# Designing a minibinder against a DUF3127 domain-containing protein

The target was a DUF3127 domain-containing protein: MMCEIKGRITADLGVRRGTTRQGTDYEIREYLITEQTQFGKSMAFTMFSNDGPIKEPLCVGDDVTVYFNVSAKEYTDKDGKKKWFNSVQAWKIQK

The starting binder was: MSKERAFNLFSELYGYYNVLAEPDVSDGSARETRREMLKIMAQIATPEDYLAFKAAAERFDFDRILDLFFTALDGA

Co-folded model of the target and the binder:
């Protein structure tokens, strides 16, 4: 089952980039998308590229459809309490 | 393991490992996630890069973690 959200990019949350020893660029970007509805919700998501920079990075104000996966991961805090983090990874952006 | 599968698995674990670097997270959770990332690196990295990755992961050196993973992926 594919997850998707249509909305507007409302924040650029950052980028981490580098170049492999073999000369291939890679990039990890994070954005906030906000649904453009009366009670619209926001979602932060991460996007990876392993074959060069993302050629057309998203800009604040862009209207897009984001195709993504969500997965929960369990961790234990310092008080011994179990907690869950939701990872949100985009695999396709459609303008 | 294929490059595509290694990339997808690592991307998820990397995002999770950033959360586990927070000061309120127990060492056990971080250690288990390091073990998972190392299983991937054992399949695609040289022995030298595997050991460098283990050390980088233990100190939460995310720039080094990414460089070593993507270097291994590029060469696999």
């Amino acid at each position: 089952m594919m997850c998707e959200i249509k909305g507007r990019i409302t924040a650029d949350l950052g980028v981490r980039r580098g170049t492999t020893r073999q000369g291939t660029d890679y990039e990890i970007r994070e954005y906030l998308i906000t649904e453009q509805t009366q009670f619209g919700k926001s979602m932060a998501f991460t996007m990876f590229s392993n074959d060069g920079p993302i050629k057309e990075p998203l800009c604040v104000g862009d209207d897009v459809t984001v195709y993504f996966n969500v997965s929960a991961k369990e961790y234990t805090d310092k008080d011994g309490k179990k907690k869950w983090f939701n990872s949100v990874q985009a695999w396709k952006i459609q303008k | 393991m294929s490059k595509e599968r290694a990339f997808n698995l690592f991307s998820e674990l990397y995002g999770y490992y950033n959360v586990l670097a927070e000061p309120d997270v127990s060492d056990g959770s971080a250690r288990e996630t390091r073990r998972e990332m190392l299983k991937i690196m054992a399949q695609i990295a040289t022995p030298e890069d595997y050991l460098a990755f283990k050390a980088a992961a233990e100190r939460f050196d995310f720039d080094r973690i990414l460089d070593l993973f993507f270097t291994a992926l590029d060469g696999a």

All structures and binding outcomes described here were computed, not measured.

## The binder's helices and loop against the target's strands

Trial 1 made the changes E12N/T71E. In binder helix 1, Glu12 formed a salt bridge with target Lys73 and a hydrogen bond with Ser71; in helix 4, Thr71 hydrogen-bonded to target Arg21 and Gln22. Predicted binding was weaker, so the starting design remained the baseline, the best so far, on which each trial built. Asn12 only grazed the target, while Glu71 paired with Arg21, apparently too little compensation for the lost bonds.

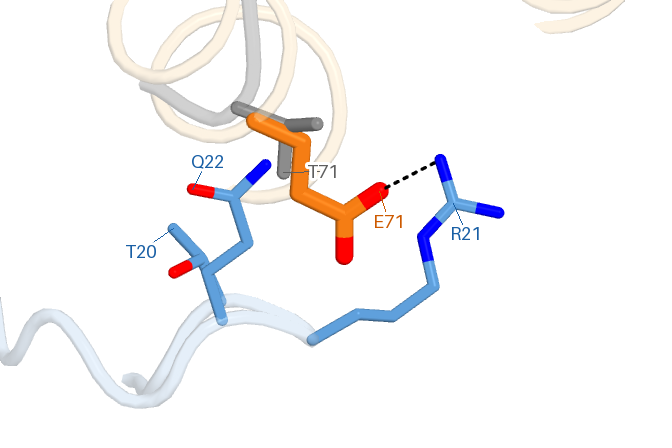
T71E beside target Thr20, Arg21 and Gln22, with the old side chain gray, the new one orange and target residues blue. These views use one predicted model apiece and draw its polar contacts as dashes; the text follows the consensus of the predictions, so the two can differ.

In trial 2, G15S/F70I altered Gly15, which brushed target Phe85, and helix 4's Phe70, which rested against target Tyr26 and Asn50. The pair weakened predicted binding. No reliable pose emerged, leaving crowding by serine and loss of the ring as possible causes.

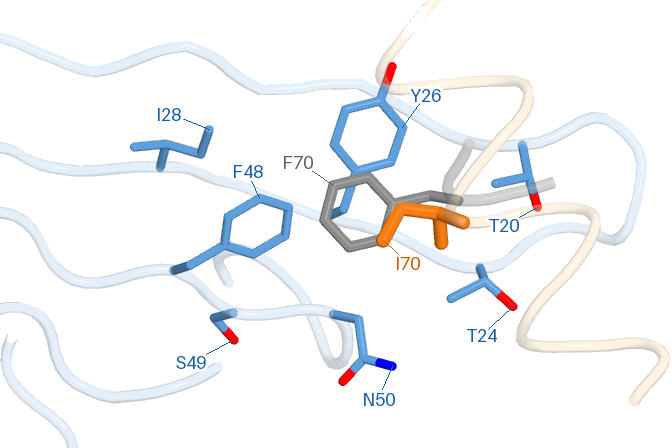
F70I near target Tyr26, Phe48 and Asn50.

Trial 3, S26M/F70I, again replaced Phe70, along with the binder loop's Ser26, which hydrogen-bonded to the backbone of target Thr76. Predicted binding was much weaker. The binder could not be placed with confidence, but methionine lacks serine's hydroxyl, which may have added to the cost.

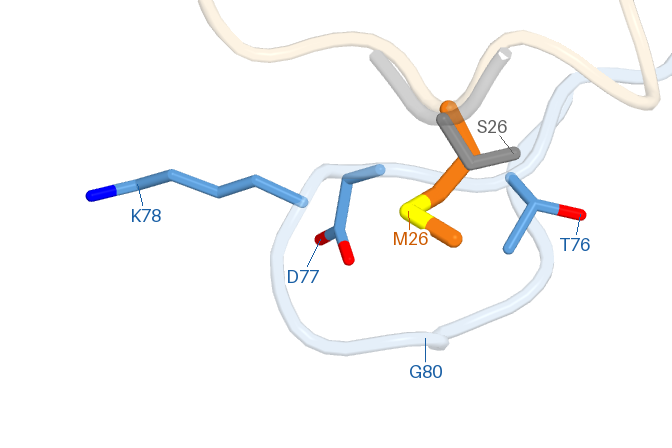
S26M beside target Thr76, Asp77 and Lys78.

Trial 4, E12W/P23Q, replaced Glu12, the partner of target Lys73, and Pro23, whose backbone bonded to target Lys78. Binding was predicted to weaken. With the pose uncertain, contacts offered no explanation.

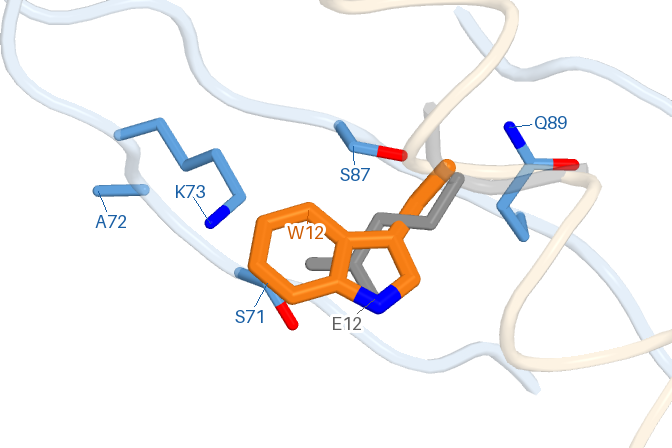
E12W near target Ser71, Lys73 and Gln89.

L20Q/F70D, in trial 5, put polar groups where Leu20 met target Tyr75 and Phe70 met target Tyr26. The result was far weaker predicted binding. There was no dependable pose, though a carboxylate would probably be costly to bury against an aromatic surface.

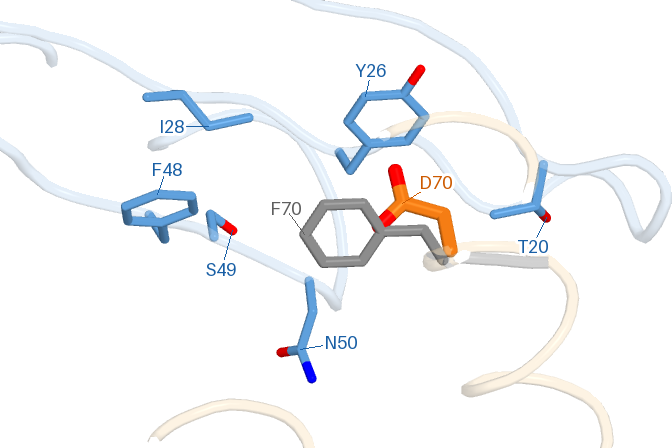
F70D, laid onto the earlier design's pose, near target Tyr26, Ile28 and Phe48.

Trial 6, E12S/L20M, revisited the binder residues touching target Lys73 and Tyr75. Predicted binding was essentially unchanged, and neither change was kept. Met20 still lay against Tyr75, Ser12 lost the salt bridge, and binder Tyr16 took up a hydrogen bond to target Ser71. The bridge therefore seemed dispensable, at least in this pairing.

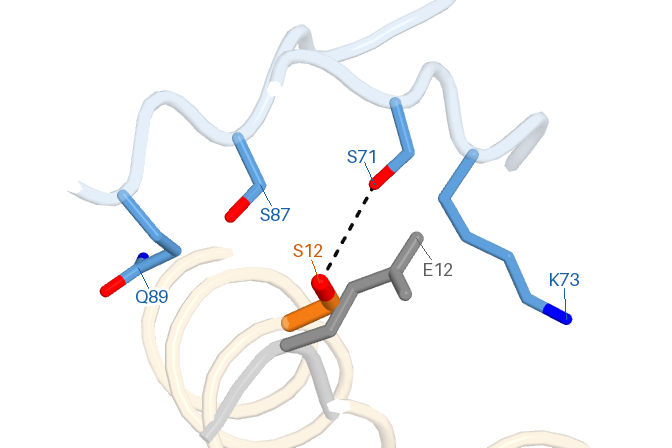
E12S beside target Ser71, Lys73 and Ser87.

In trial 7, F7Y/D49T changed Phe7, which lay against target Phe48 and Asn50, and helix 3's Asp49, salt-bridged to target Arg21. Predicted binding came out weaker, without a trustworthy pose. The added ring hydroxyl or the missing charge could have been responsible.

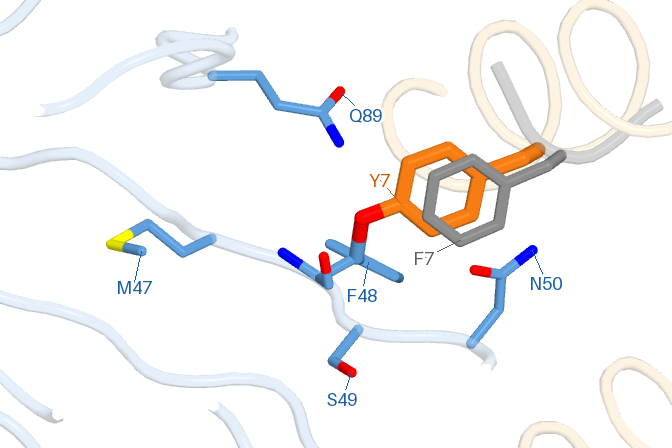
F7Y near target Phe48, Asn50 and Gln89.

## Helix 4 and the target's Arg16 to Tyr26 stretch

Trial 8, D63Q/F70Q, substituted glutamine for Asp63, paired with target Arg16, and for Phe70, beside target Tyr26. Predicted binding became much weaker. No pose was reliable, but the resemblance to trial 5 suggested that position 70 tolerates polar groups poorly.

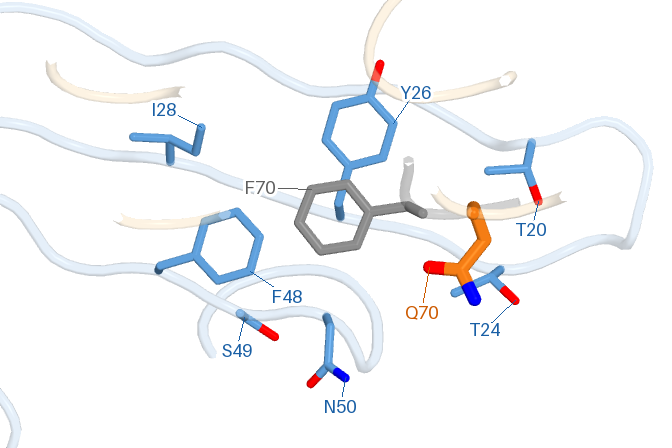
F70Q among target Tyr26, Ile28 and Phe48.

Trial 9, D63Q/T71L, coupled the same Asp63 change with replacement of Thr71, which bonded to the backbone of target Arg21. Binding was modelled as weaker, again with an uncertain pose. Leucine cannot supply threonine's hydroxyl, although its effect could not be separated from the lost charge.

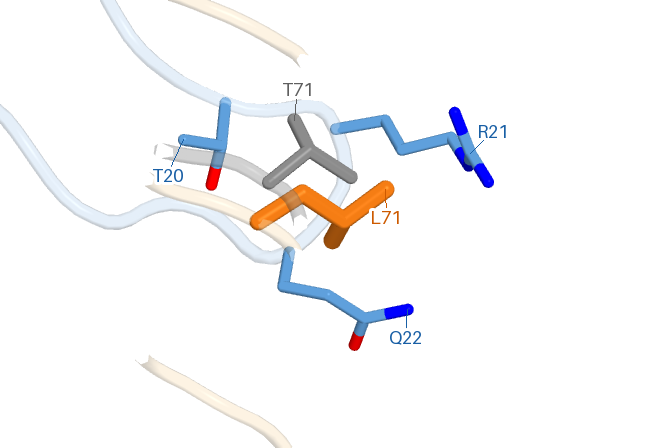
T71L beside target Thr20, Arg21 and Gln22.

In trial 10, E32R/D67Y changed helix 2's Glu32, which had no persistent target contact, and Asp67, hydrogen-bonded to target Tyr26. Predicted binding was stronger, and this design became the baseline. Tyr67 kept the backbone bond to Tyr26 and spread over target Thr19, Thr20 and Arg21. Since Arg32 stayed clear of the target, the ring's broader packing was the likelier cause, though it was never tested alone.

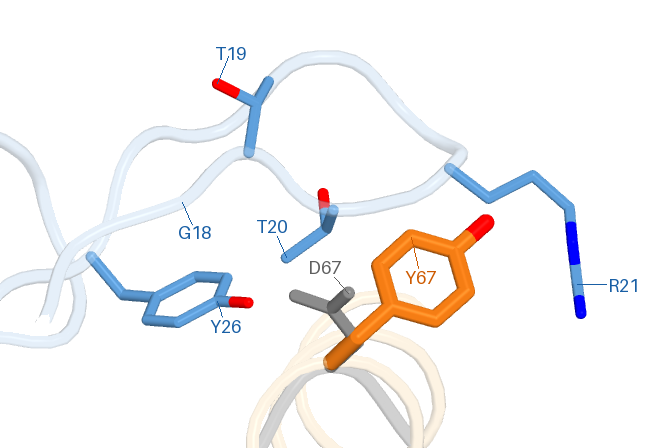
D67Y with target Thr19, Thr20, Arg21 and Tyr26.

## The loop at target Tyr75 and the flanking helices

Trial 11, V25I/G75A, slightly enlarged Val25, which leaned on target Tyr75, and Gly75, which skimmed target Gln22. Predicted binding was much stronger, and both changes joined the baseline. The new residues kept the same partners, but binder Phe7 moved from target Asn50 onto Asn69, Gln89 and Ala90. Isoleucine may have filled its site better and alanine may have steadied helix 4; their own contacts did not explain so large a gain.

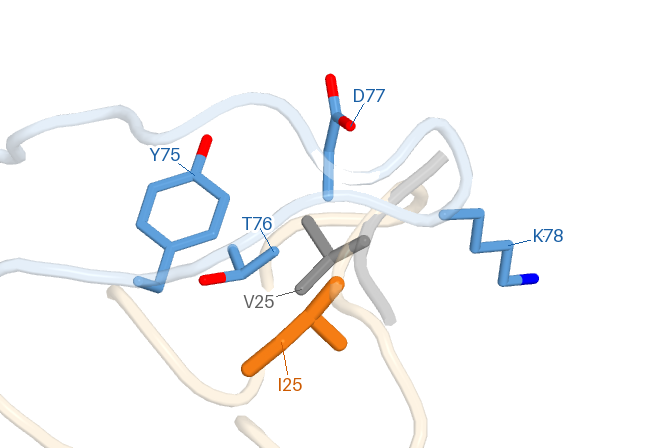
V25I beside target Tyr75 and Thr76.

Trial 12, Y14R/P23I, replaced Tyr14, which hydrogen-bonded to target Arg16 and covered Ile28 and Thr46, and Pro23, now scarcely reaching target Lys78. Weaker predicted binding followed. Both new residues made only glancing contact, although binder Asp63 regained its bridge to Arg16. Lost ring packing and a positive charge near Arg16 were plausible causes.

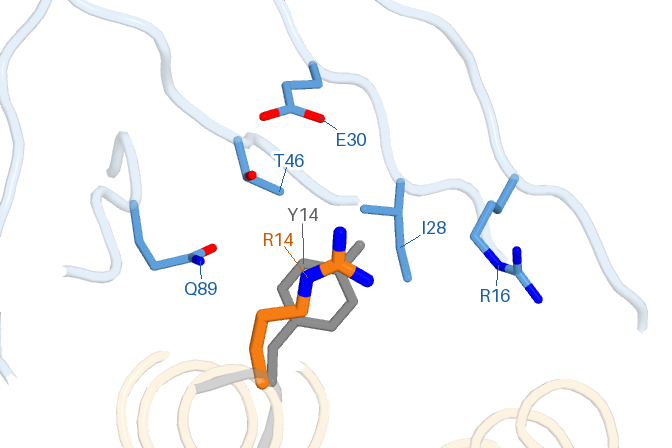
Y14R near target Arg16, Ile28 and Thr46.

In trial 13, S26R/S29R exchanged two serines that hydrogen-bonded to the backbone of target Thr76. Predicted binding weakened sharply. Arg26 lost steady contact, while Arg29 formed a salt bridge with target Glu74 and a hydrogen bond with Thr76. These apparently could not replace the close fit of small hydroxyl residues along the strand.

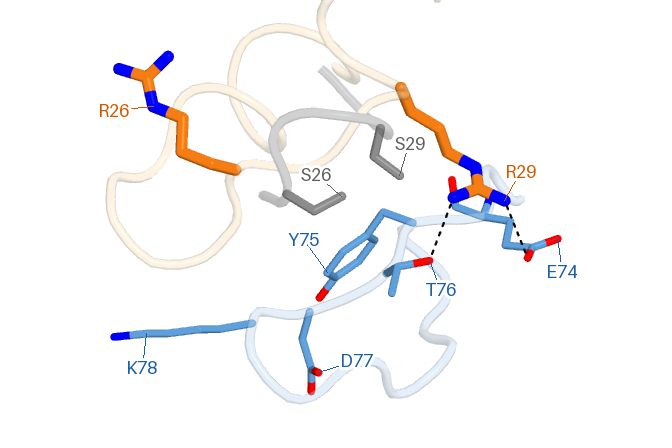
S26R/S29R along target Glu74, Tyr75 and Thr76.

Trial 14, Y17F/A75M, altered Tyr17, hydrogen-bonded to target Arg16, and Ala75, at the fringe of target Gln22. Predicted binding held about level, and the baseline stood. Phe17 lay against Arg16 and Met75 against Gln22, so added packing may have offset the missing hydrogen bond.

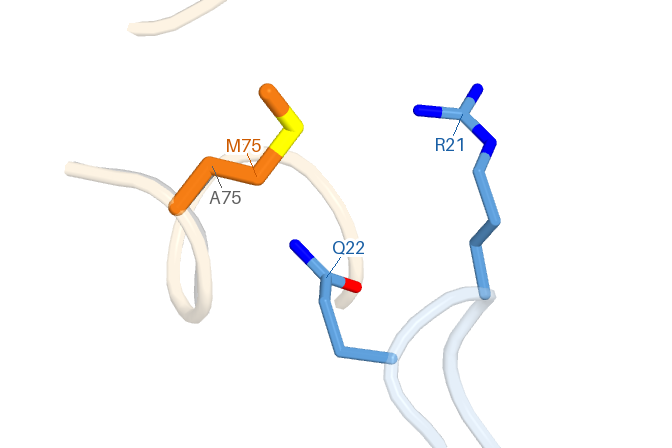
A75M beside target Arg21 and Gln22.

F10R/F70I, in trial 15, replaced two binder rings that both touched target Ile28 and Phe48. This weakened predicted binding. Arg10 retained only Phe48 and Ile70 only target Tyr26, suggesting that neither covered this largely nonpolar patch as well as phenylalanine.

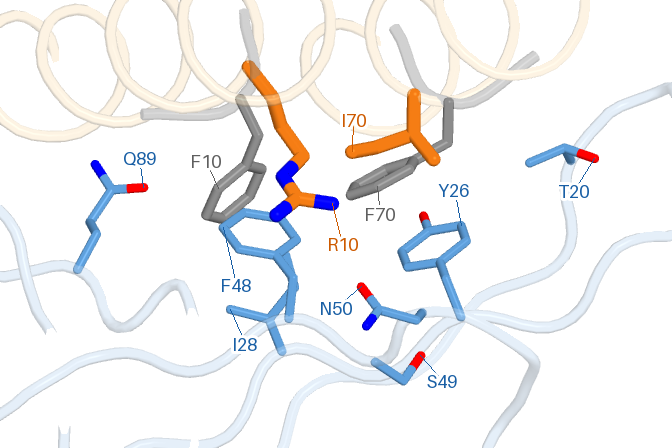
F10R/F70I around target Tyr26, Ile28 and Phe48.

Trial 16, E22D/D24L, changed the binder's loop. Glu22 rested on target Tyr75, while Asp24 formed a salt bridge with target Lys83 and sat near the like-charged Asp77. Binding was predicted to be far weaker. Asp22 lost steady contact, and Leu24 kept only the backbone bond to target Lys78. Any relief of repulsion seemed outweighed by the lost packing and bridge.

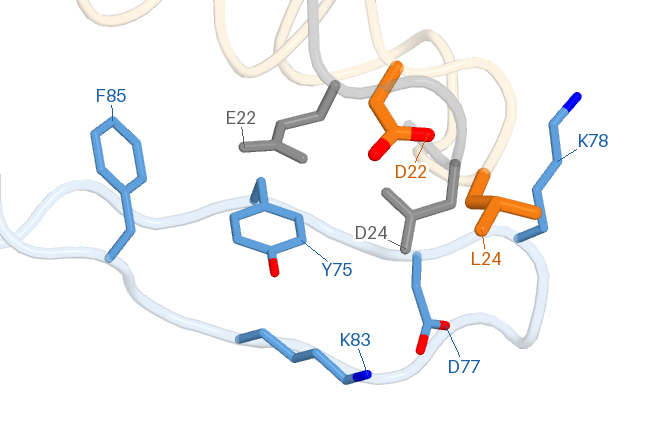
E22D/D24L near target Tyr75, Asp77 and Lys83.

In trial 17, S11A/A30K changed Ser11, which touched target Gln89, and Ala30, which had no lasting target contact. There was little difference in predicted binding, and neither change was retained. Ala11 still met Gln89 and Lys30 stayed off the target, implying that the serine hydroxyl mattered little.

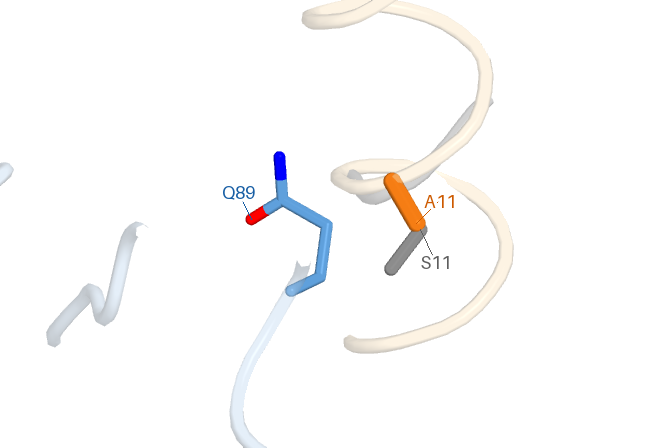
S11A beside target Gln89.

Trial 18, G15H/S26K, replaced Gly15, lightly touching target Lys73, Phe85 and Ser87, and Ser26, bonded to target Thr76. Predicted binding was greatly weakened. His15 reached target Thr46, Phe48, Phe85 and Gln89, but Lys26 lost the hydrogen bonds and binder Phe7 slipped back to target Asn50. Histidine may have displaced helix 1, although that slip also occurred in trials 13 and 16, which left Gly15 alone.

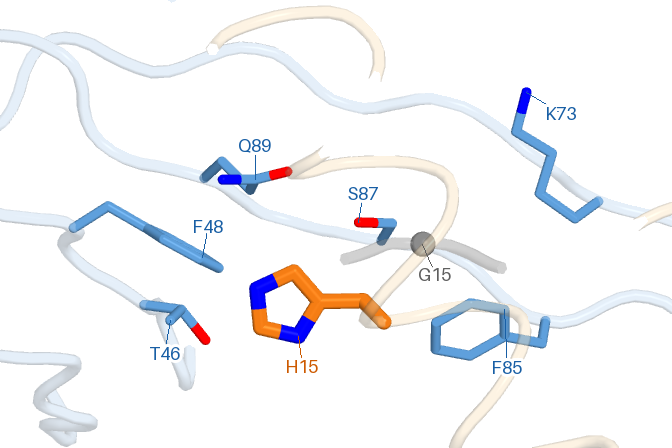
G15H among target Thr46, Phe48, Phe85 and Gln89.

## The whole interface

The best design came from trial 11 and carried V25I/E32R/D67Y/G75A, with much stronger predicted binding than the start: MSKERAFNLFSELYGYYNVLAEPDISDGSARRTRREMLKIMAQIATPEDYLAFKAAAERFDFDRILYLFFTALDAA

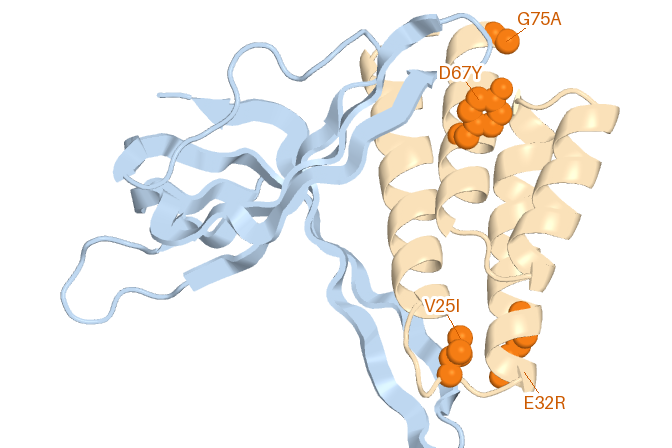
The final complex, with the target pale blue, the binder pale orange and the V25I/E32R/D67Y/G75A side chains as orange spheres.

The predictions favor aromatic side chains at binder positions 7, 10, 14 and 70, covering the target surface around Tyr26, Ile28, Phe48 and Gln89. On helix 4, they favor Tyr67 across target Thr19 to Arg21, with Thr71 hydrogen-bonding nearby. In and beside the loop, they favor Ile25 and Glu22 against target Tyr75, small hydroxyl residues at 26 and 29 along the backbone of target Thr76, and Asp24 near target Lys83. Binder Arg32 and Ala75 accompanied the gains with little or no target contact.

The predictions argue most against polar residues at binder position 70, long side chains at 26 and disturbing the acidic pair at 22 and 24; enlarging Gly15 also looked unfavorable. New salt bridges did not rescue designs that lost packing or hydrogen bonds. Because every trial paired two changes, each preference for a single position remains an inference.